The target was an Fe/B12 periplasmic-binding domain-containing protein from a Synergistaceae bacterium, and the starting design was a helical minibinder of 71 residues. Every structure and binding outcome described here was computed, not measured.

Target sequence: MKVFVVAGADFSTCAADSWGARLIGSTGARVMTDAGGTKIKDFPWYIFYGPQKLASEGKDAEVIITLRNIRRGVVSVSKEEIIKDLRFKDIPAVKNGMVWEMDEFDLMLPSIVRLDSSLLKCWQLIGNKAK

Starting design: SSLKERFGRAIVKLLKENKDQVLQYLKILKMSPKDIKEVKRKIDNVKSAKEAREIKEEVRKKIKNEEDKIN

Computed backbone of the complex, before any changes:
Amino acid sequence: MKVFVVAGADFSTCAADSWGARLIGSTGARVMTDAGGTKIKDFPWYIFYGPQKLASEGKDAEVIITLRNIRRGVVSVSKEEIIKDLRFKDIPAVKNGMVWEMDEFDLMLPSIVRLDSSLLKCWQLIGNKAK
Amino acid sequence: SSLKERFGRAIVKLLKENKDQVLQYLKILKMSPKDIKEVKRKIDNVKSAKEAREIKEEVRKKIKNEEDKIN
């Protein structure tokens, strides 16, 4: 299962070596990202990406997870905004309504305090793909 | 192995694989360099889910107010 993460209105995404990418990978899902992407200053678990690159290089995404309450101060994109965006109309996640919201804290912030709850939420939400 | 055992192994693996980002986040939460060094040592030596939970509780006590401020 191919998963893309939208980390705000700038359409940044998780870095390939990020906590969030590894949490998603632990379910057996494939996180769609760019290992050569430029990391965001002070938030190295994110890279710059952009909506045009999502529409072209992320076109095979089967699930899109959009983050709420992003602590670095960018405005979130709701699942409704993604579903209505004509740039993404041909992405399987959008066509099939597989656009999910998660709090940034539950997926992307590398908090040891929340590790077990974050992992459990990923396993429950993304299913038993951890095989 | 059981689902609980697989979950516990995943916890330990993720903690070790992501040690540097975990420690960087603790710095953002204003944990002292001395305490961060001790957490690093404990992560390096963690062998079980029980030990990982013990580290979690120690960290929780030291940073609860700072993490609550940013959430």

The binder's helix 1 lay along a largely hydrophobic surface that included target Trp19, Leu23, Leu115, Leu119 and Trp123. Helix 3 covered target Ile112 and Val113, and the C-terminal end reached target Phe105. In what follows, residues belong to the binder unless marked as the target's.

The first trial made the substitution Gln24Ala in helix 1, where the glutamine had no steady target contact. Predicted binding rose, and the variant became the current lead. Alanine made no steady contact either, and Glu17 lost its backbone hydrogen bond to target Arg22, so the contacts did not explain the gain.

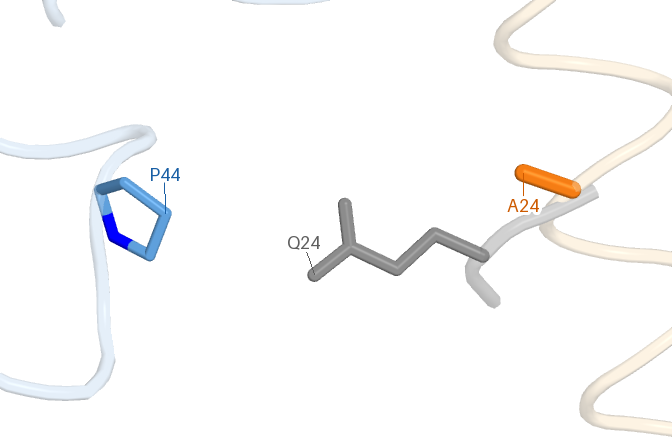
Gln24Ala near target Pro44, with the old side chain gray, the new one orange and target residues blue. In every panel, a dashed line is a polar contact in that particular model; some don't hold up in repeat predictions, and the text doesn't count them.

The second trial paired Leu14Ile with Tyr25Lys in helix 1. Leu14 had packed against target Trp19, Arg22, Leu23 and Leu115, and Tyr25 against target Leu109, Pro110 and Ser111. In simulations, the variant was predicted to bind far less favorably than the current lead. Ile14 remained well packed, whereas Lys25 only grazed target Pro110, making the lost aromatic ring the likelier cause.

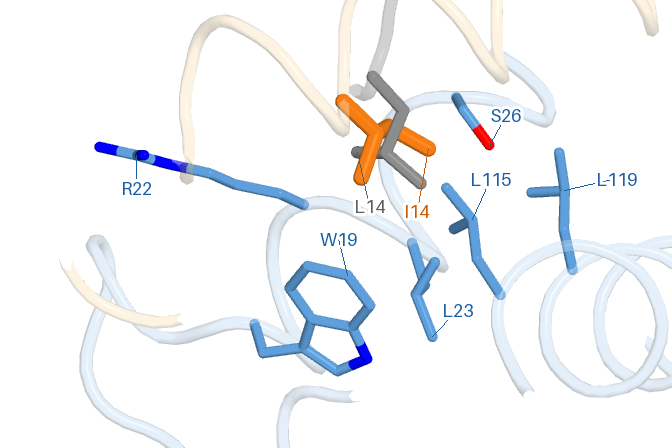
Leu14Ile among target Trp19, Arg22, Leu23, Ser26, Leu115 and Leu119.

Next came Arg6Gln, at a helix 1 position that only brushed target Trp123. As far as predicted binding went, it was neutral and was not kept. Glutamine made the same glancing contact, suggesting that the charge mattered little.

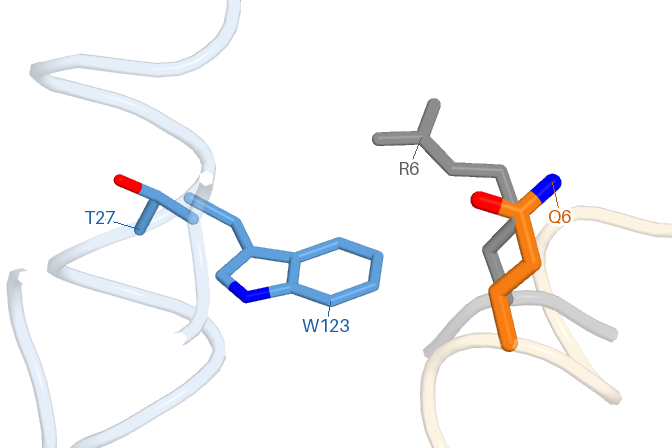
Arg6Gln beside target Thr27 and Trp123.

Tyr25Phe removed the hydroxyl from the ring resting on target Leu109, Pro110 and Ser111. The computed verdict was a probable loss in affinity. Phenylalanine kept those contacts, although Glu67 lost its packing against target Arg114. The hydroxyl apparently helped, but no hydrogen bond was seen that would explain why.

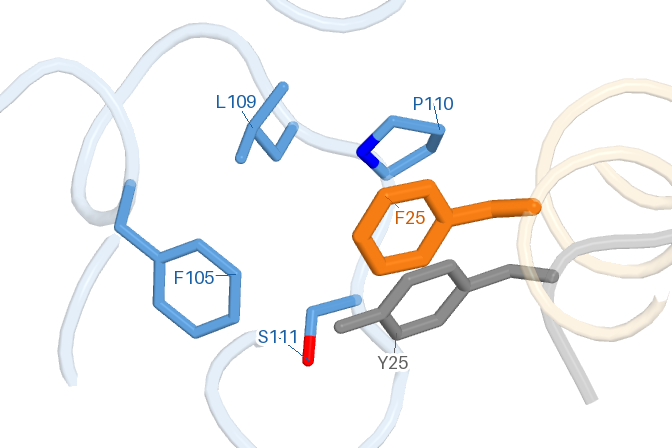
Tyr25Phe against target Phe105, Leu109, Pro110 and Ser111.

The fifth trial combined Asn18Glu, Tyr25Leu and Lys56Met. Besides replacing the tyrosine, it changed Asn18, which touched target Trp19 and hydrogen-bonded to target Arg22, and helix 3's Lys56, which touched target Val113 and formed a salt bridge with target Asp116. With these substitutions, predicted binding weakened sharply. The binder could not be placed reliably, and no single change could be blamed.

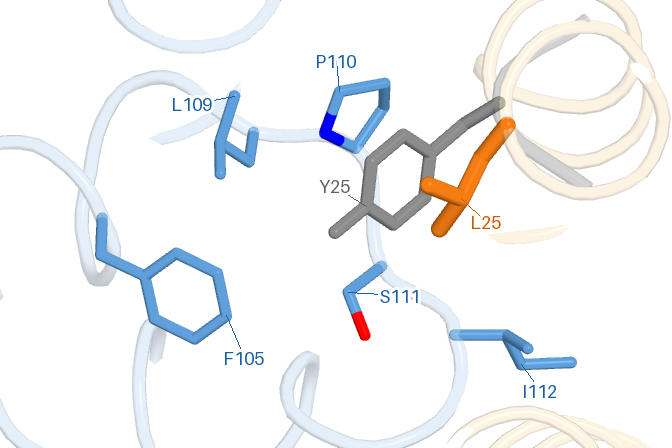
Tyr25Leu, laid onto the earlier design's pose, near target Phe105, Leu109, Pro110, Ser111 and Ile112.

Another trial joined Asn18Glu to Phe7Leu and Ile55Thr. Phe7 in helix 1 had lain against target Asp116, Leu119 and Leu120, and Ile55 in helix 3 against target Ile112. Modelled binding dropped steeply, again without a dependable pose. Lost hydrophobic bulk was a plausible cause, but so was Glu18, which this variant shared with the previous one.

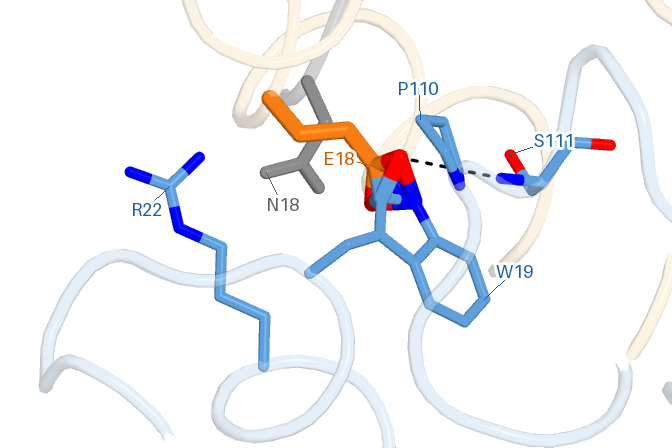
Asn18Glu near target Trp19, Arg22, Pro110 and Ser111.

Gln21Asn shortened a helix 1 side chain that hydrogen-bonded to the backbone of target Asp17 and Trp19 and touched target Pro110. In simulations, this variant was computed to bind much less favorably than the current lead. Asparagine kept the other contacts but lost the bond to target Trp19. That may have contributed, though it hardly accounted for so large a drop.

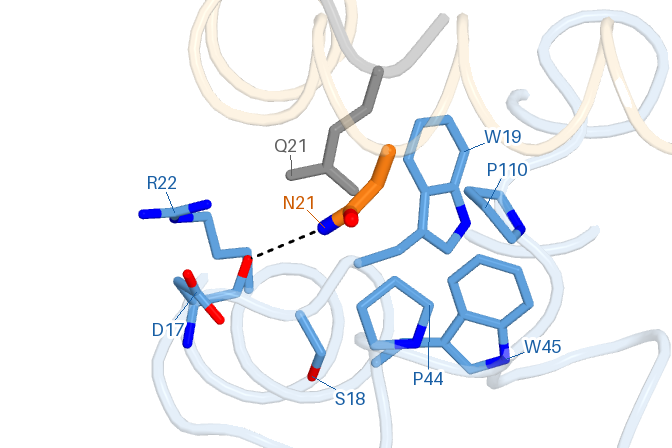
Gln21Asn amid target Asp17, Ser18, Trp19, Arg22, Pro44, Trp45 and Pro110.

The eighth trial introduced Arg6Met, Lys56Arg and Ile70Phe. Arg6 and helix 4's Ile70 had only skimmed target Trp123 and Arg71, respectively, while Lys56 held the salt bridge to target Asp116. The set was predicted to be detrimental. Yet Met6 still skimmed the tryptophan, Arg56 kept the bridge and added target Ile112, and Phe70 reached target Phe105. The contacts left the loss unexplained.

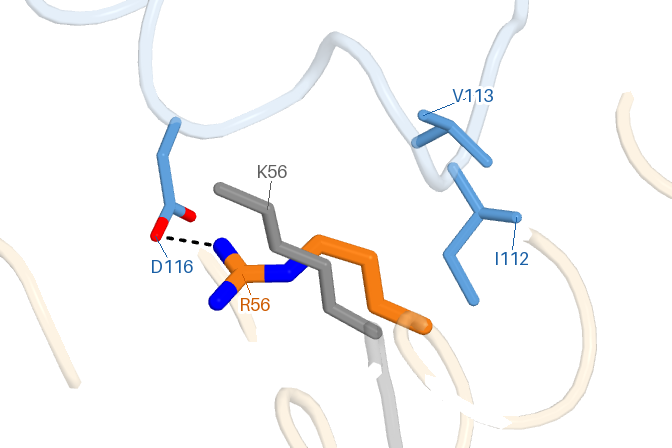
Lys56Arg beside target Ile112, Val113 and Asp116.

Tyr25Gly stripped away the side chain covering target Leu109, Pro110 and Ser111. The prediction pointed to a large loss in affinity, and no reliable pose emerged. Glycine offers almost no packing surface and can loosen a helix. Together with the other variants here, this suggested that the site suited tyrosine specifically.

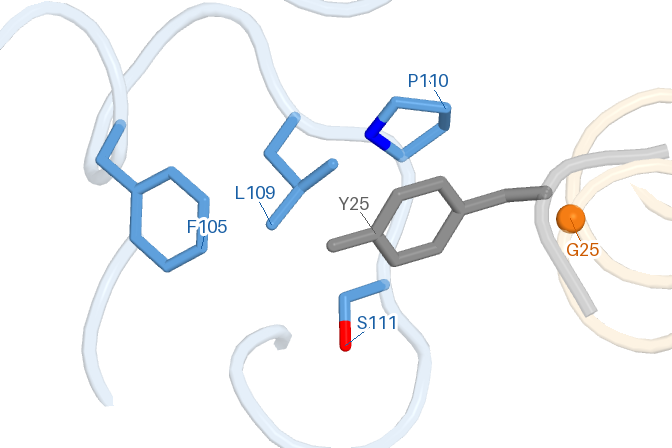
Tyr25Gly near target Phe105, Leu109, Pro110 and Ser111.

The tenth trial coupled Leu14Ile with Gln21Asp, changing the leucine beside target Trp19, Arg22, Leu23 and Leu115 and the glutamine bonded to the target backbone. With this pair, predicted binding improved, and both substitutions entered the current lead. Ile14 kept those neighbors except target Leu115. Asp21 lost the backbone bonds but packed against target Trp45 and Pro110, Tyr25 also reached that tryptophan, and Glu17 re-engaged target Arg22. These gains may have outweighed the losses, which included the Lys56 salt bridge, but neither substitution could be credited alone.

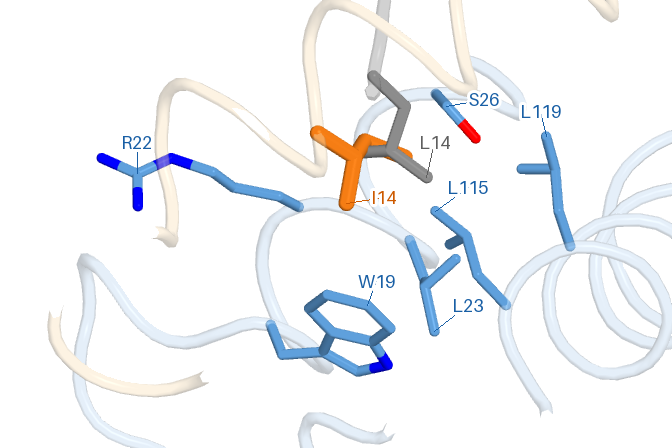
Leu14Ile surrounded by target Trp19, Arg22, Leu23, Ser26, Leu115 and Leu119.

Asn18Thr and Ala24His followed. Asn18 now hydrogen-bonded to target Arg22 and the backbone of target Trp19, while Ala24 lightly touched target Trp45. Computed binding stayed level, and the current lead stood. Thr18 merely packed against target Trp19, but His24 bonded to the backbone of target Asp42 and touched target Pro44 and Trp45. Gains and losses may have cancelled, or both may have been small.

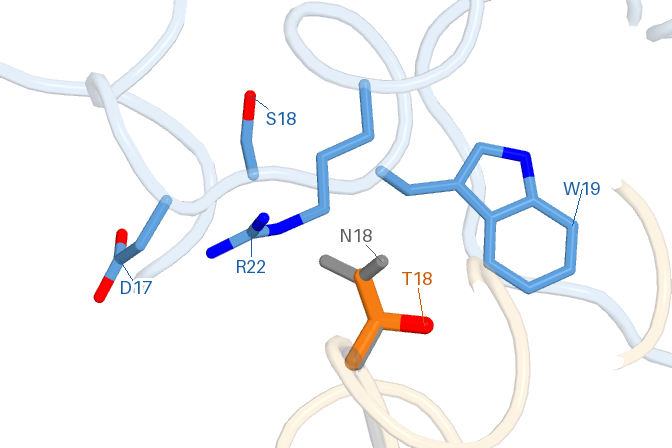
Asn18Thr beside target Asp17, Ser18, Trp19 and Arg22.

The twelfth trial took Asn18Thr with Ile11Val, trimming a helix 1 residue nestled against target Leu115, Asp116 and Leu119. In simulations, the variant was predicted to bind less favorably than the current lead. Thr18 again lacked the hydrogen bonds, and Val11 reached only target Leu115. Valine, one carbon smaller, probably underfilled the site.

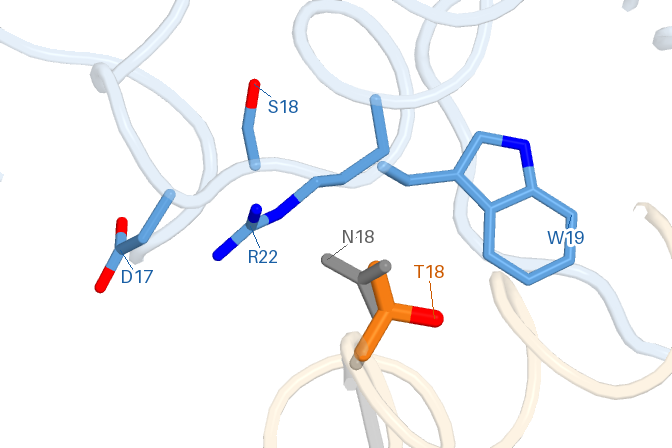
Asn18Thr with target Asp17, Ser18, Trp19 and Arg22.

Ile11Val and Asn18Thr were then tried with Ile70Val. Ile70 at this stage touched target Arg71 and bonded to it through the backbone. For predicted binding, the combination was detrimental. Val70 lost that bond and gained contact with target Phe105, which evidently did not make up for the same thinned contacts at positions 11 and 18.

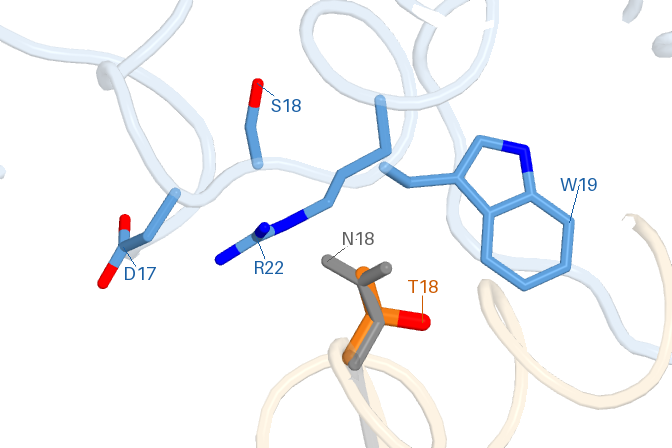
Asn18Thr near target Asp17, Ser18, Trp19 and Arg22.

The next trial combined Ile11Val, Asp21Gln and Tyr25Phe, altering the isoleucine by target Leu115 and both residues that packed against target Trp45 and Pro110. The model indicated a probable loss in affinity. Gln21 recovered its backbone bonds, but neither it nor Phe25 reached target Trp45, and Val11 again fell short. Any of these changes could have contributed.

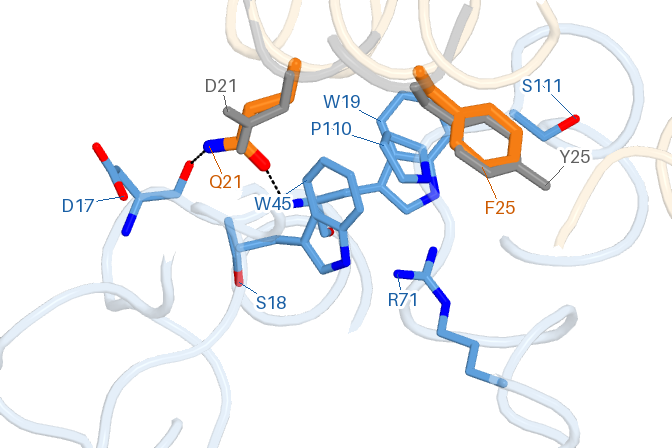
Tyr25Phe and Asp21Gln with target Asp17, Ser18, Trp19, Trp45, Arg71, Pro110 and Ser111.

Lys13Glu, at a helix 1 position without steady target contact, was paired with Asn18Thr at the hydrogen-bonding site by target Trp19 and Arg22. Predicted binding held steady, and neither was kept. Glu13 stayed clear of the target, Thr18 packed without bonding, and Asp21 sat near the like-charged target Asp17. The asparagine's bonds thus seemed dispensable, pointing to Val11 in the earlier losses.

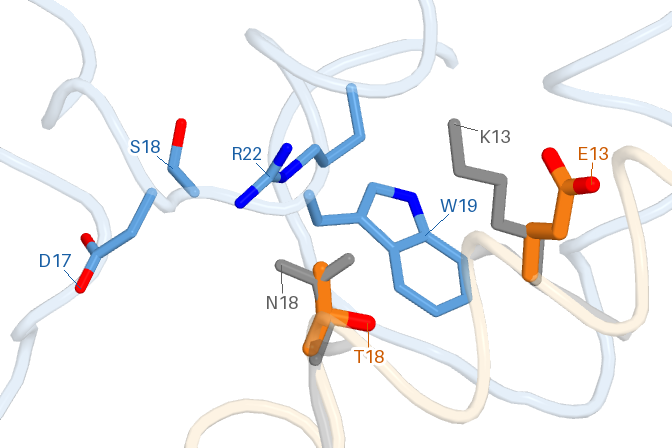
Asn18Thr and Lys13Glu with target Asp17, Ser18, Trp19 and Arg22.

The sixteenth trial made Glu17Gly, Asn18Ser and Arg60Lys. Glu17 had held target Arg22 by a salt bridge and a backbone bond, Asn18 had bonded to target Trp19 and Arg22, and Arg60 in helix 3 had touched target Val113. Modelled binding rose, and all three passed into the current lead. Gly17 kept the backbone bond, Ser18 packed against target Trp19, and Lys60 stayed on target Val113. Nearby, Ile14 traded target Trp19 for Leu119, Asp21 bonded to the backbone of target Trp19, and Ala24 met target Pro44. Smaller side chains may have let helix 1 settle better, though no substitution was tested alone.

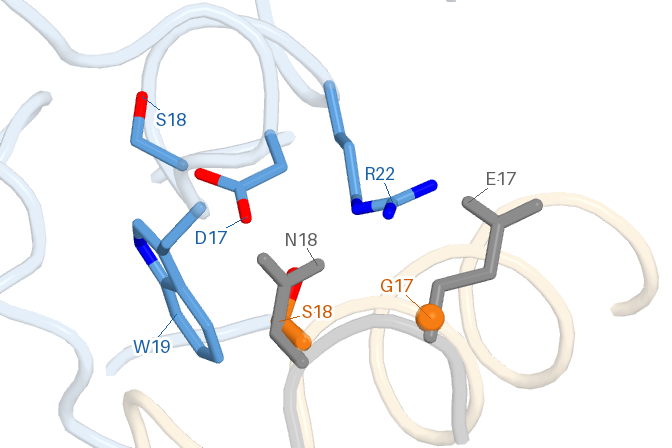
Asn18Ser and Glu17Gly beside target Asp17, Ser18, Trp19 and Arg22.

Leu15Ala and Ser18Thr then changed helix 1 residues resting on target Ile112 and Trp19, respectively. In simulations, the variant was predicted to bind far less favorably than the current lead and found no dependable pose. Since threonine at position 18 had been tolerated before, the lost leucine packing was the likelier cause.

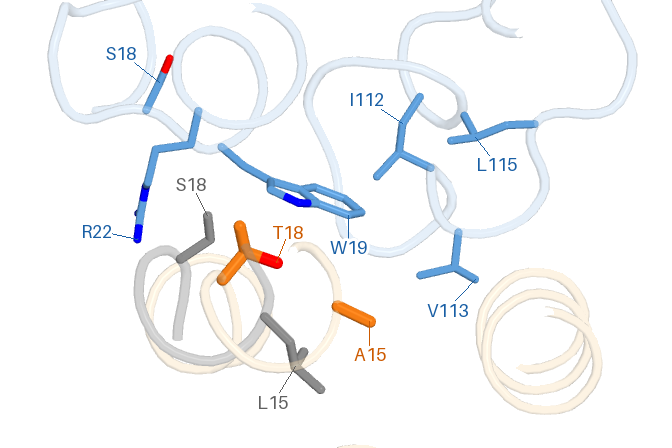
Ser18Thr and Leu15Ala near target Ser18, Trp19, Arg22, Ile112, Val113 and Leu115.

Another trial brought together Ile11Val, Ser18Thr and Ile70Val. Ile11 still touched target Leu115, Asp116 and Leu119, Ser18 lay on target Trp19, and Ile70 had no steady contact. The set was computed to be detrimental. Val11 retained only target Leu115, Thr18 added target Arg22, and Val70 brushed target Phe105. Asp21 lost its backbone bond and neared target Asp17. Poorer packing at position 11 was again a likely contributor.

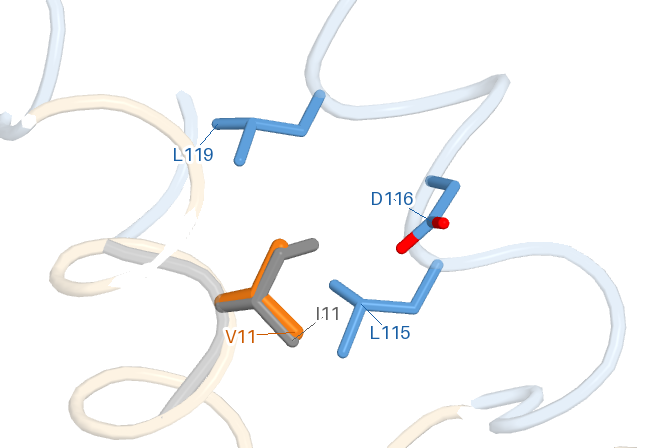
Ile11Val against target Leu115, Asp116 and Leu119.

The best design overall came from the sixteenth trial and carried Leu14Ile, Glu17Gly, Asn18Ser, Gln21Asp, Gln24Ala and Arg60Lys. It was predicted to bind far better than the start, with a confidently modelled interface.

Final design: SSLKERFGRAIVKILKGSKDDVLAYLKILKMSPKDIKEVKRKIDNVKSAKEAREIKEEVKKKIKNEEDKIN

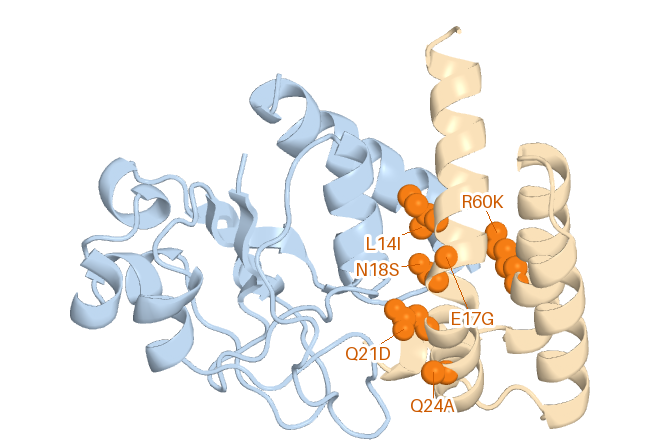
The final complex, with the target pale blue, the binder pale orange and side chains that differ from the start as orange spheres.

For this target, the predictions favored a full hydrophobic face on helix 1: Phe7 and Ile11 by target Leu119, isoleucine or leucine at 14 by target Leu23, and Leu15 on target Ile112, with Ile55 and Val59 alongside. They preferred Tyr25 over target Leu109, Pro110 and Ser111 to every replacement tried. Near target Trp19, Arg22 and Trp45, they favored the compact combination of Gly17, Ser18, Asp21 and Ala24, while positions 6 and 13 seemed tolerant. They argued against asparagine at 21, against replacing Tyr25 and, less directly, against glutamate at 18 or smaller side chains at 7, 11, 15 and 55. Preserving close packing appeared to matter more than keeping every salt bridge or hydrogen bond.